A glutamate on an exposed helix, flanked by methionines, was the most distinctive residue of this site on a polyketide cyclase from an unclassified Phenylobacterium. The binder was a nanobody, numbered here sequentially along its chain. All structures and binding changes came from a computational model judging predicted interfaces, and none was measured.

Target sequence: MTTIIKTVEIDAPADAVWDAVADFGAVHRRFAPGFVTNVELIPGARMVTFGNGMVVKELFLGCDHEARRLAYSVRAERFTHHSASFQVTEPAPGRSRLTWIADVLPDEIAPMVEEMMAAGIAVAGRTLGRVPA

Starting nanobody: QVQLQESGGGLVEAGGSLRLSCLGSGLTISDYSMGWFRQAPGKEREFVASIWSSDGSTNYADSVKGRFTISRDNAKNTVYLQMSSLKPEDTAVYYCAGINREGVGVWGQGTQVTVSS

Modelled complex:
């Protein structure tokens, strides 16, 4: 199993960042626009369309508002295991850290997952650090 | 400055073959997850094929599986879409697009493919 960890620092309060992260159906608007181009909510999951056109099903696993942690799993033929989480922490007042962890099998898929997460965390960091126009 | 330029579109008979090219300018294609998309008149843009930067793995829309092949030539800074067994419903403007590890996206201008019966 390969574990991938990405972090980004965000100049915004943790509650504001968490509100956007926890909005399960709004990834393409509030979290990572362009990296994600569409989200369709279905019972227990979201169908996510990425900027490269790939469509995946992400199962909702849990949301802990006290810990500011959202957990989900990708269901796709190439994975024998996928679990992931976003967590928002506040290392200083008005400054947040977004941590994205994924645990994946088989190990051969990890470079592709890491590539996707690198692009996604960069977009998320820019998006969540801006005041909406 | 940074742009993708599609070429190789045109008119082709049903059952025929065509190869599209996507040339990168001001960017290194091998740093991008690259893809092909298409838009027929009156329809939304749809995914056709993609190739990952990291391991070269590919994905295809169900409608083109077994008929289309995406490939990349890093030395020529070019992505290809080899299309075979073409059908009238493949008629569309075909777009090349990519996203890098910094989340920066780029789109081409498109090239017309018309499949006649």
């Amino acid at each position: 199993m390969t574990t991938i960890i990405k972090t980004v620092e965000i100049d915004a309060p943790a509650d504001a960042v968490w509100d956007a992260v926890a909005d399960f159906g709004a990834v393409h608007r509030r979290f990572a626009p362009g990296f994600v181009t569409n989200v369709e909510l279905i019972p227990g999951a979201r169908m996510v369309t990425f900027g490269n056109g790939m469509v995946v099903k992400e199962l909702f696993l849990g949301c802990d508002h006290e810990a500011r942690r959202l957990a989900y799993s990708v269901r796709a033929e190439r994975f024998t295991h996928h679990s992931a989480s976003f967590q928002v922490t506040e290392p200083a007042p008005g400054r947040s850290r977004l941590t994205w962890i994924a645990d994946v099998l088989p190990d051969e898929i990890a470079p592709m997952v890491e590539e996707m997460m690198a692009a996604g965390i960069a977009v998320a960091g820019r998006t969540l650090g801006r005041v909406p126009a | 400055q940074v742009q993708l330029q599609e070429s190789g579109g045109g008119l082709v008979e049903a059952g025929g073959s065509l190869r599209l090219s996507c040339l990168g300018s001001g960017l290194t294609i091998s740093d991008y997850s690259m893809g092909w998309f298409r838009q027929a008149p009156g329809k939304e843009r749809e995914f056709v094929a993609s190739i990952w930067s990291s391991d070269g793995s590919t994905n295809y829309a169900d409608s083109v599986k077994g008929r289309f092949t995406i490939s990349r030539d890093n030395a020529k800074n070019t992505v290809y879409l080899q299309m075979s067994s073409l059908k009238p419903e493949d008629t569309a403007v075909y777009y090349c697009a990519g996203i890098n590890r910094e989340g920066v996206g780029v789109w081409g201008q498109g090239t017309q493919v018309t499949v006649s019966s």

Each trial mutated the working design, meaning the best binder so far, and was compared with it.

## Trial 1: positions 102 and 103

CDR3 received aspartate in place of Glu102 and arginine in place of Gly103. Both original residues hydrogen-bonded through their backbones to target Arg126. Versus the working design, the pair was predicted to bind far worse. No reliable pose emerged, perhaps because arginine crowded the loop or repelled Arg126.

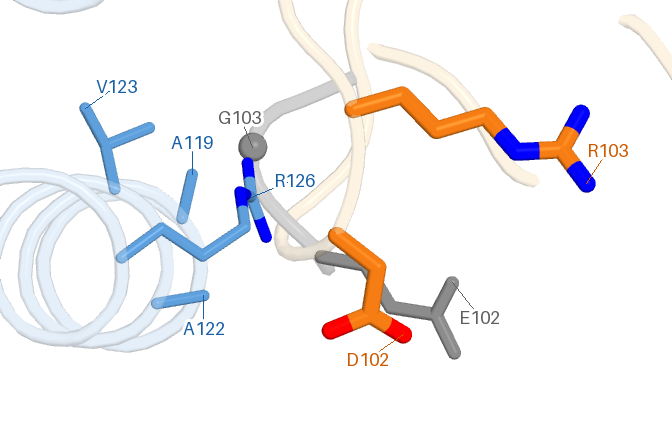
Arg103 and Asp102 overlaid on the earlier pose near target Ala122 and Arg126, with old side chains gray, new ones orange and target residues blue. The close-ups each come from a single predicted structure, whose polar contacts are dashed; some don't hold up in repeat predictions, and the text doesn't count them.

## Trial 2: positions 33 and 52

Next came glutamine in place of Ser33 (CDR1) and methionine in place of Trp52 (CDR2). The serine grazed target Asn52 and Glu115, while the tryptophan lay against target Met54, Met112, Glu115 and Met116.

The thing to know about this pair is that it greatly strengthened the predicted interaction, and it was carried forward. Gln33 hydrogen-bonded to target Asn52 and leaned on Glu115, and Met52 kept the tryptophan's partners except Met54. Binder Asn59 and Ile99 gained contacts, though Asp55 lost its salt bridge to target Arg78. Longer reach at 33 and flexibility at 52 may together have improved the fit.

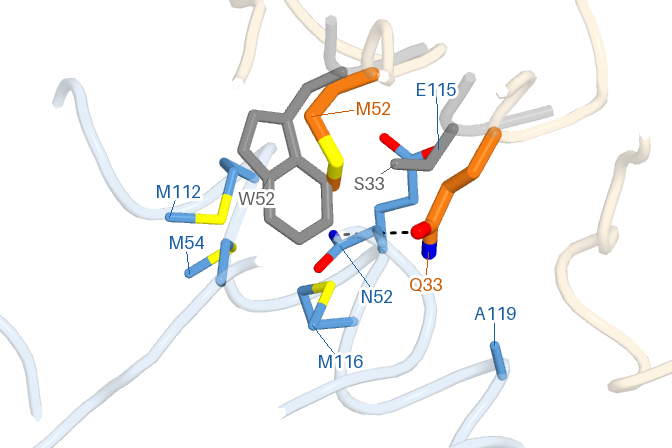
Binder Met52 and Gln33 with target Asn52, Met112, Glu115 and Met116.

## Trial 3: positions 33 and 54

This trial put lysine in place of Gln33 and arginine in place of Ser54. The glutamine bonded to target Asn52, and the CDR2 serine touched target Pro111 and bonded to Glu115. As far as predicted binding went, the mutations were highly detrimental, leaving no credible pose. Positive charge near a glutamate sounds attractive, but these long side chains probably could not reproduce the close hydrogen bonds.

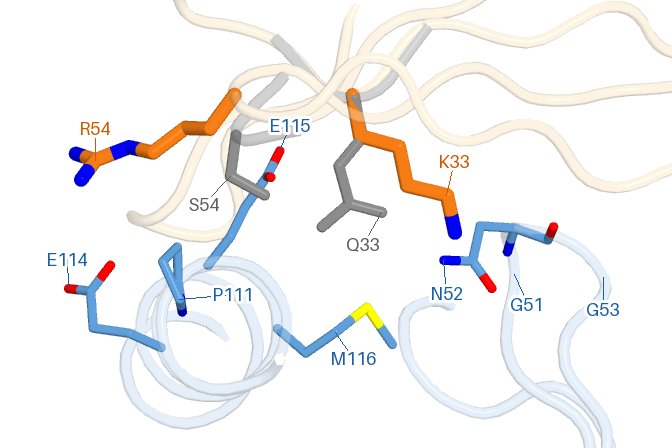
Lys33 and Arg54 overlaid on the earlier pose near target Asn52, Pro111 and Glu115.

## Trial 4: positions 53, 101 and 102

The binder took arginine in place of Ser53, alanine in place of Arg101 and arginine in place of Glu102. The backbones at 53 and 102 bonded to target Glu115 and Arg126, respectively, while Arg101 paired with target Glu114 and rested on Ala118, near Lys6. With these mutations, engagement was expected to be severely impaired. The complex could not be modelled confidently; losing the salt bridge and bringing positive charge toward Arg126 were plausible causes.

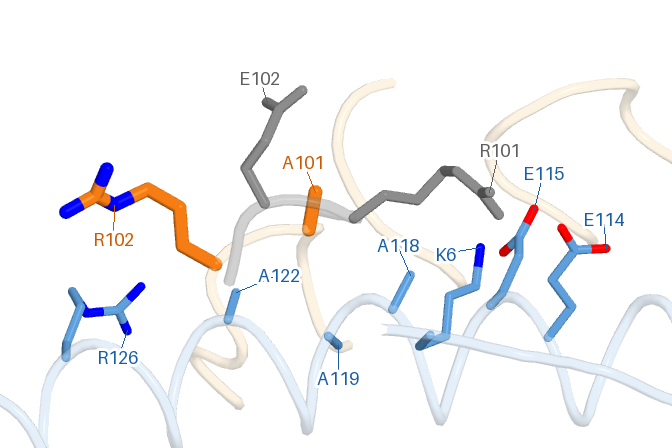
Ala101 and Arg102 with target Glu114, Ala118 and Arg126.

## Trial 5: positions 59 and 104

Here it was tyrosine in place of Asn59, which bonded to the backbone of target Asn52 and Gly53, and threonine in place of Val104, which brushed target Arg126. The result was likely a much poorer binder. The pose shifted, with Tyr59 reaching target Glu108, Ile109 and Met112, and Thr104 making no lasting contact. Binder Gln33 and Phe47 lost their hold on the target's Asn52 loop, which may explain the drop.

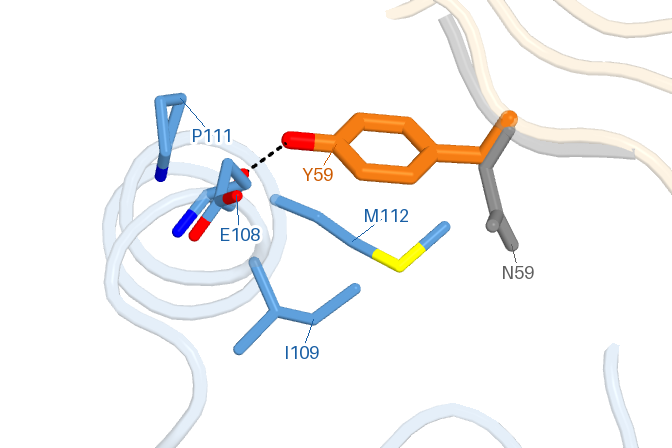
Tyr59 with target Glu108, Ile109 and Met112, the old binder overlaid on the new pose.

## Trial 6: positions 55 and 101

The mutations were tyrosine in place of Asp55, which skimmed target Met112, and lysine in place of Arg101, the partner of target Glu114. The computed comparison came out far worse. Lys101 kept the salt bridge and Tyr55 met target Pro111, but binder Ser54 lost its packing and Asn59 a hydrogen bond. The bulky ring may have unsettled CDR2.

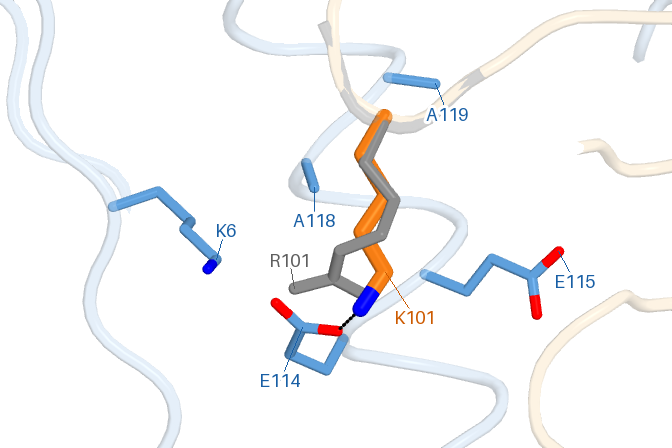
Lys101 with target Lys6, Glu114 and Ala118.

## Trial 7: positions 33 and 55

Lysine in place of Gln33 returned, now with leucine in place of Asp55. The old residues bonded to target Asn52 and grazed Met112, respectively. Versus the working design, this variant was predicted to bind much worse, with no dependable pose. Lysine, unable to accept hydrogen bonds as glutamine does, was the shared suspect with trial 3, though it was never tested alone.

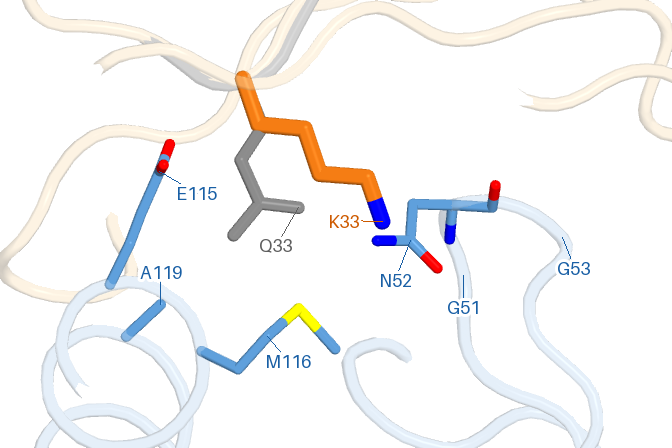
Lys33 overlaid on the earlier pose near target Asn52 and Glu115.

## Trial 8: positions 54 and 59

CDR2 received asparagine in place of Ser54, which bonded to target Glu115, and aspartate in place of Asn59, which bonded to the target's Asn52 loop. These mutations sharply weakened the modelled interaction. Asn54 gained a bond to the backbone of target Pro111 but lacked serine's side-chain bond to Glu115. Asp59 lost the loop bonds, probably because a carboxylate cannot donate to backbone carbonyls.

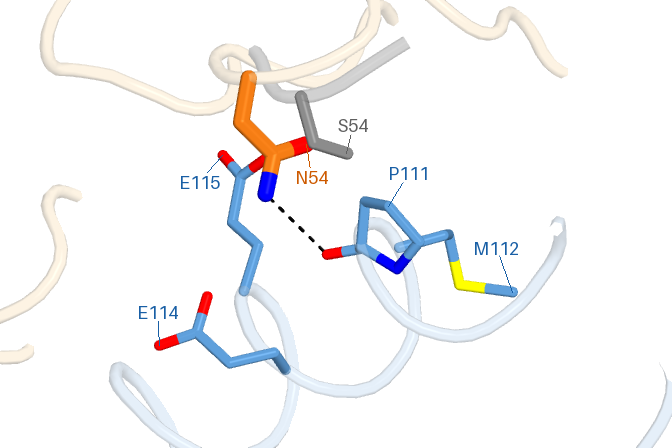
Asn54 with target Pro111, Met112 and Glu115.

## Trial 9: positions 50, 59 and 99

This variant had alanine in place of Ser50, aspartate in place of Asn59 and tyrosine in place of Ile99. The first two originals bonded to the backbone of target Asn52, and the isoleucine sat on target Ala119. For predicted binding, the combination was very detrimental. No convincing pose remained, possibly because hydrogen-bond donors vanished while a ring crowded the helix.

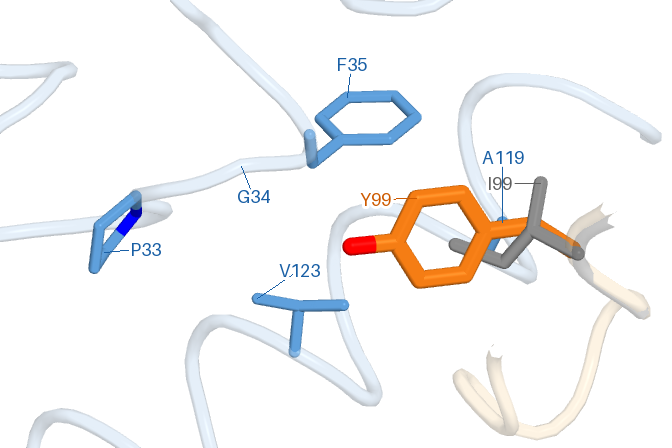
Tyr99 overlaid on the earlier pose near target Phe35, Ala119 and Val123.

## Trial 10: positions 59 and 102

Next were lysine in place of Asn59 and asparagine in place of Glu102, whose original residues bonded to the target's Asn52 loop and Arg126, respectively. Once the binder took these on, its engagement was likely to be badly impaired. Without a trustworthy pose, there were no contacts to explain why.

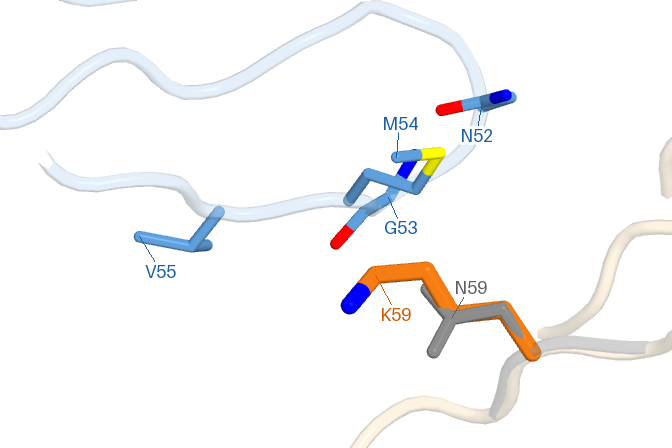
Lys59 overlaid on the earlier pose near target Asn52, Gly53 and Met54.

## Trial 11: positions 33 and 102

Serine in place of Gln33, the partner of target Asn52, came with arginine in place of Glu102, beside target Arg126. This was likely a far poorer binder, and its pose was uncertain. Serine had supported a pose in the starting design, so suspicion fell more on arginine facing another arginine.

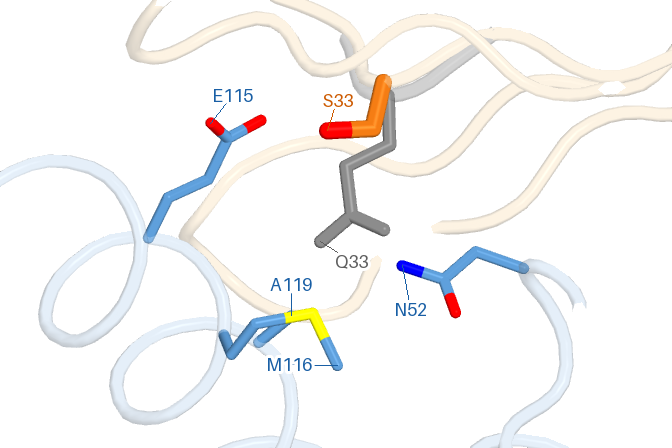
Ser33 overlaid on the earlier pose near target Asn52 and Glu115.

## Trial 12: positions 53, 104 and 105

The binder received tyrosine in place of Ser53, threonine in place of Val104 and arginine in place of Gly105. Ser53 bonded through its backbone to target Glu115, Val104 brushed target Arg126, and Gly105 had no stable contact.

The computed comparison came out better, making this the working design. Tyr53 kept the backbone bond and added packing on Glu115, Arg105 grazed target Gly34, and Thr104 made no lasting contact. Binder Gln33 now bonded to Glu115 and Asp55 regained target Arg78, while Asn59 lost its loop bonds. A tighter enclosure of Glu115 plausibly helped, though no mutation was isolated.

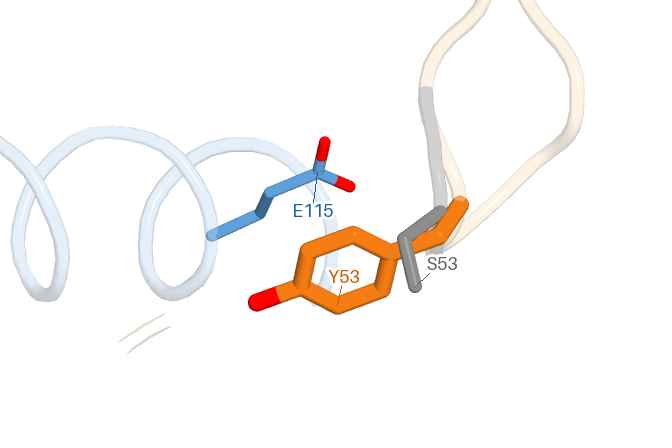
Tyr53 with target Glu115.

## Trial 13: positions 57 and 59

CDR2 took glutamate in place of Ser57, which lightly touched target Arg78, and tyrosine in place of Asn59, now only grazing target Asn52 and Met54. Versus the working design, predicted binding was far worse. Glu57 lay against Arg78 without a salt bridge, while Tyr59 bonded to Arg78 and packed on Met54. These added contacts did not explain the loss.

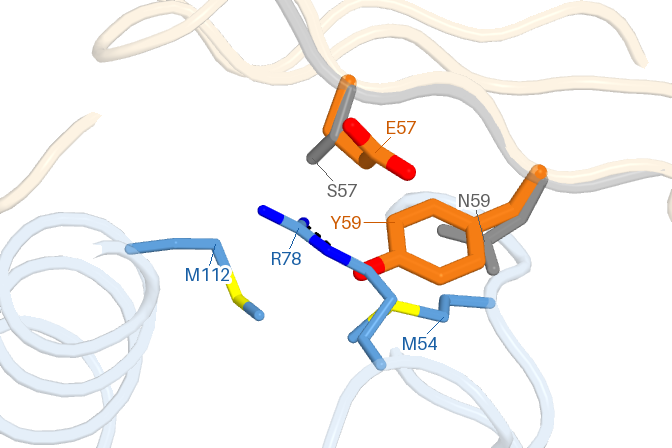
Tyr59 and Glu57 with target Met54 and Arg78, the old binder overlaid on the new pose.

## Trial 14: positions 59 and 99

Tyrosine in place of Asn59, still loosely touching target Asn52 and Met54, was paired with leucine in place of Ile99, which sat on target Ala119.

This pairing strengthened the predicted interaction and was kept. Tyr59 covered target Gly53 and Met54, Leu99 stayed on Ala119, and binder Met52 reached Met54 again, although Gln33 lost its bond to target Asn52. Hydrophobic packing around Met54 probably helped. Given trials 5 and 13, tyrosine's value apparently depended on the accompanying residues.

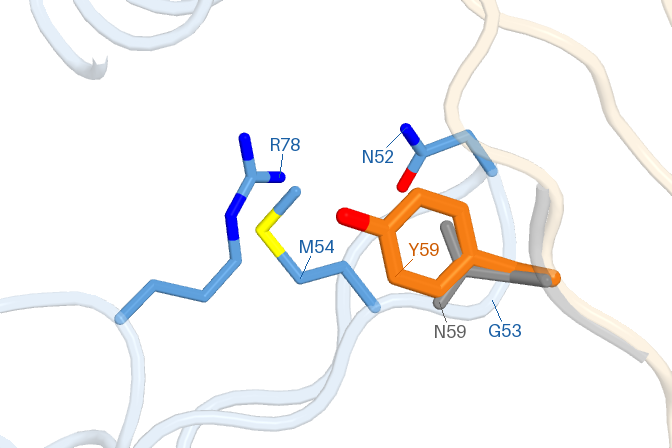
Tyr59 with target Gly53, Met54 and Arg78.

## Trial 15: positions 57 and 99

This trial put asparagine in place of Ser57, now bonded to target Arg78, and valine in place of Leu99, on target Ala119. As far as modelled binding went, that was strongly detrimental. Both new residues only skimmed those partners, and binder Arg101 lost its packing on target Ala118. Valine was probably too short, and position 57 may need a small side chain, which would also fit trial 13.

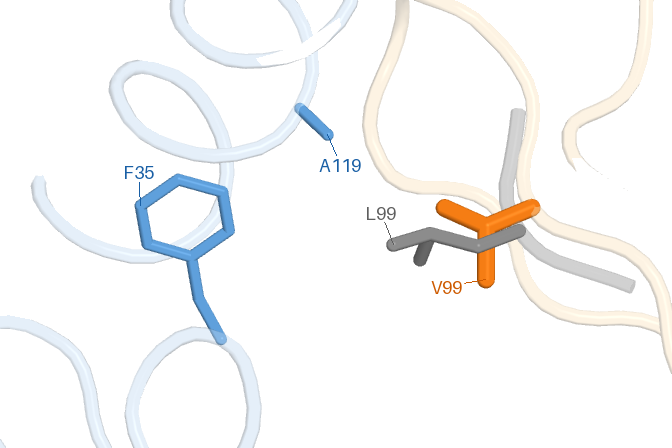
Val99 with target Phe35 and Ala119.

## Trial 16: positions 50, 53 and 59

CDR2 received threonine in place of Ser50, asparagine in place of Tyr53 and phenylalanine in place of Tyr59. The originals touched target Asn52, Glu115, and Gly53 with Met54, respectively. With these mutations, engagement was expected to suffer greatly. Thr50 kept serine's contacts, but Asn53 lost the packing on Glu115, Phe59 lost Gly53, and binder Gln33 switched its bond from Glu115 to Asn52. Several small losses probably added up.

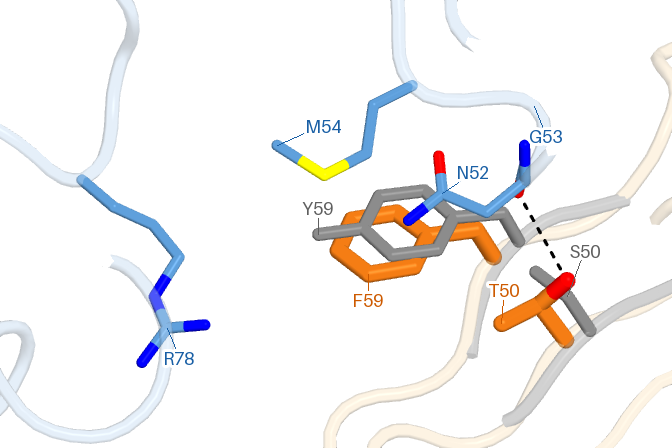
Phe59 and Thr50 with target Asn52, Gly53 and Met54.

## Trial 17: positions 103 and 105

CDR3 took tyrosine in place of Gly103, whose backbone bonded to target Arg126, and lysine in place of Arg105, which grazed target Gly34. The result was likely a poorer binder. Tyr103 gained packing on target Ala122 and Val123 but lost the bond, and Lys105 had no stable contact. Binder Leu99 and Arg101 also lost packing, suggesting that the ring pushed CDR3 off the helix.

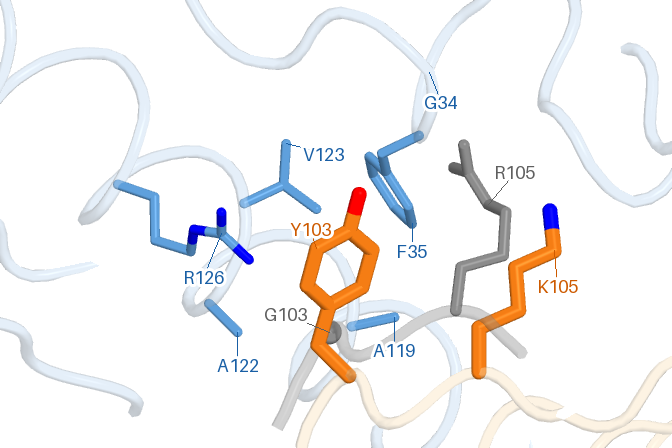
Tyr103 and Lys105 with target Gly34, Ala122, Val123 and Arg126.

## Trial 18: positions 54 and 59

The mutations were glycine in place of Ser54, which touched target Pro111 and Glu115, and asparagine in place of Tyr59, which covered target Gly53 and Met54. The computed comparison came out far worse. Gly54 kept only the backbone bond to Glu115, and Asn59 made only glancing contact. Losing both the serine hydroxyl and the aromatic cover was the likely cause.

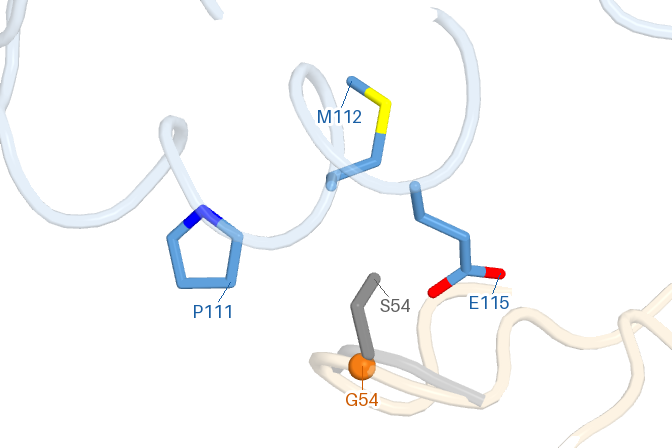
Gly54 with target Pro111, Met112 and Glu115.

## What the target wants

The best design came from trial 14. It had a confidently modelled interface and was predicted to bind far better than the start, carrying Gln33, Met52, Tyr53, Tyr59, Leu99, Thr104 and Arg105 as its mutations.

Final nanobody: QVQLQESGGGLVEAGGSLRLSCLGSGLTISDYQMGWFRQAPGKEREFVASIMYSDGSTYYADSVKGRFTISRDNAKNTVYLQMSSLKPEDTAVYYCAGLNREGTRVWGQGTQVTVSS

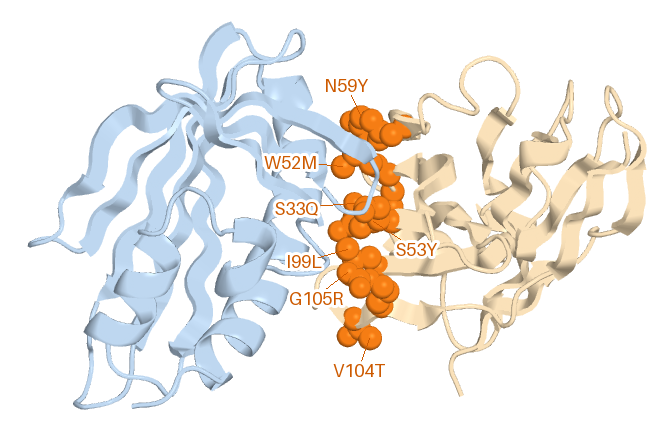
The final complex, target pale blue and binder pale orange, with side chains that differ from the start as orange spheres.

Mutations always came in groups, so preferences at single positions remain inferences. The predictions favored surrounding target Glu115 with neutral hydrogen-bond partners: the side chains of binder Gln33 and Ser54 and the backbones of Tyr53 and Ser54. The target's methionine patch suited flexible, hydrophobic Met52 and, in the right context, aromatic Tyr59. Binder Phe47 and Ser50 held the target's Asn52 loop, while acidic Asp55 and small, polar Ser57 met target Arg78.

In CDR3, the predictions favored leucine at 99 against target Ala119, arginine at 101 paired with target Glu114, and Glu102 and Gly103 presenting their backbones to target Arg126. They disfavored variants with lysine at 33, arginine at 102, bulk at 103, a shortened side chain at 99, or replacements for the serines at 54 and 57.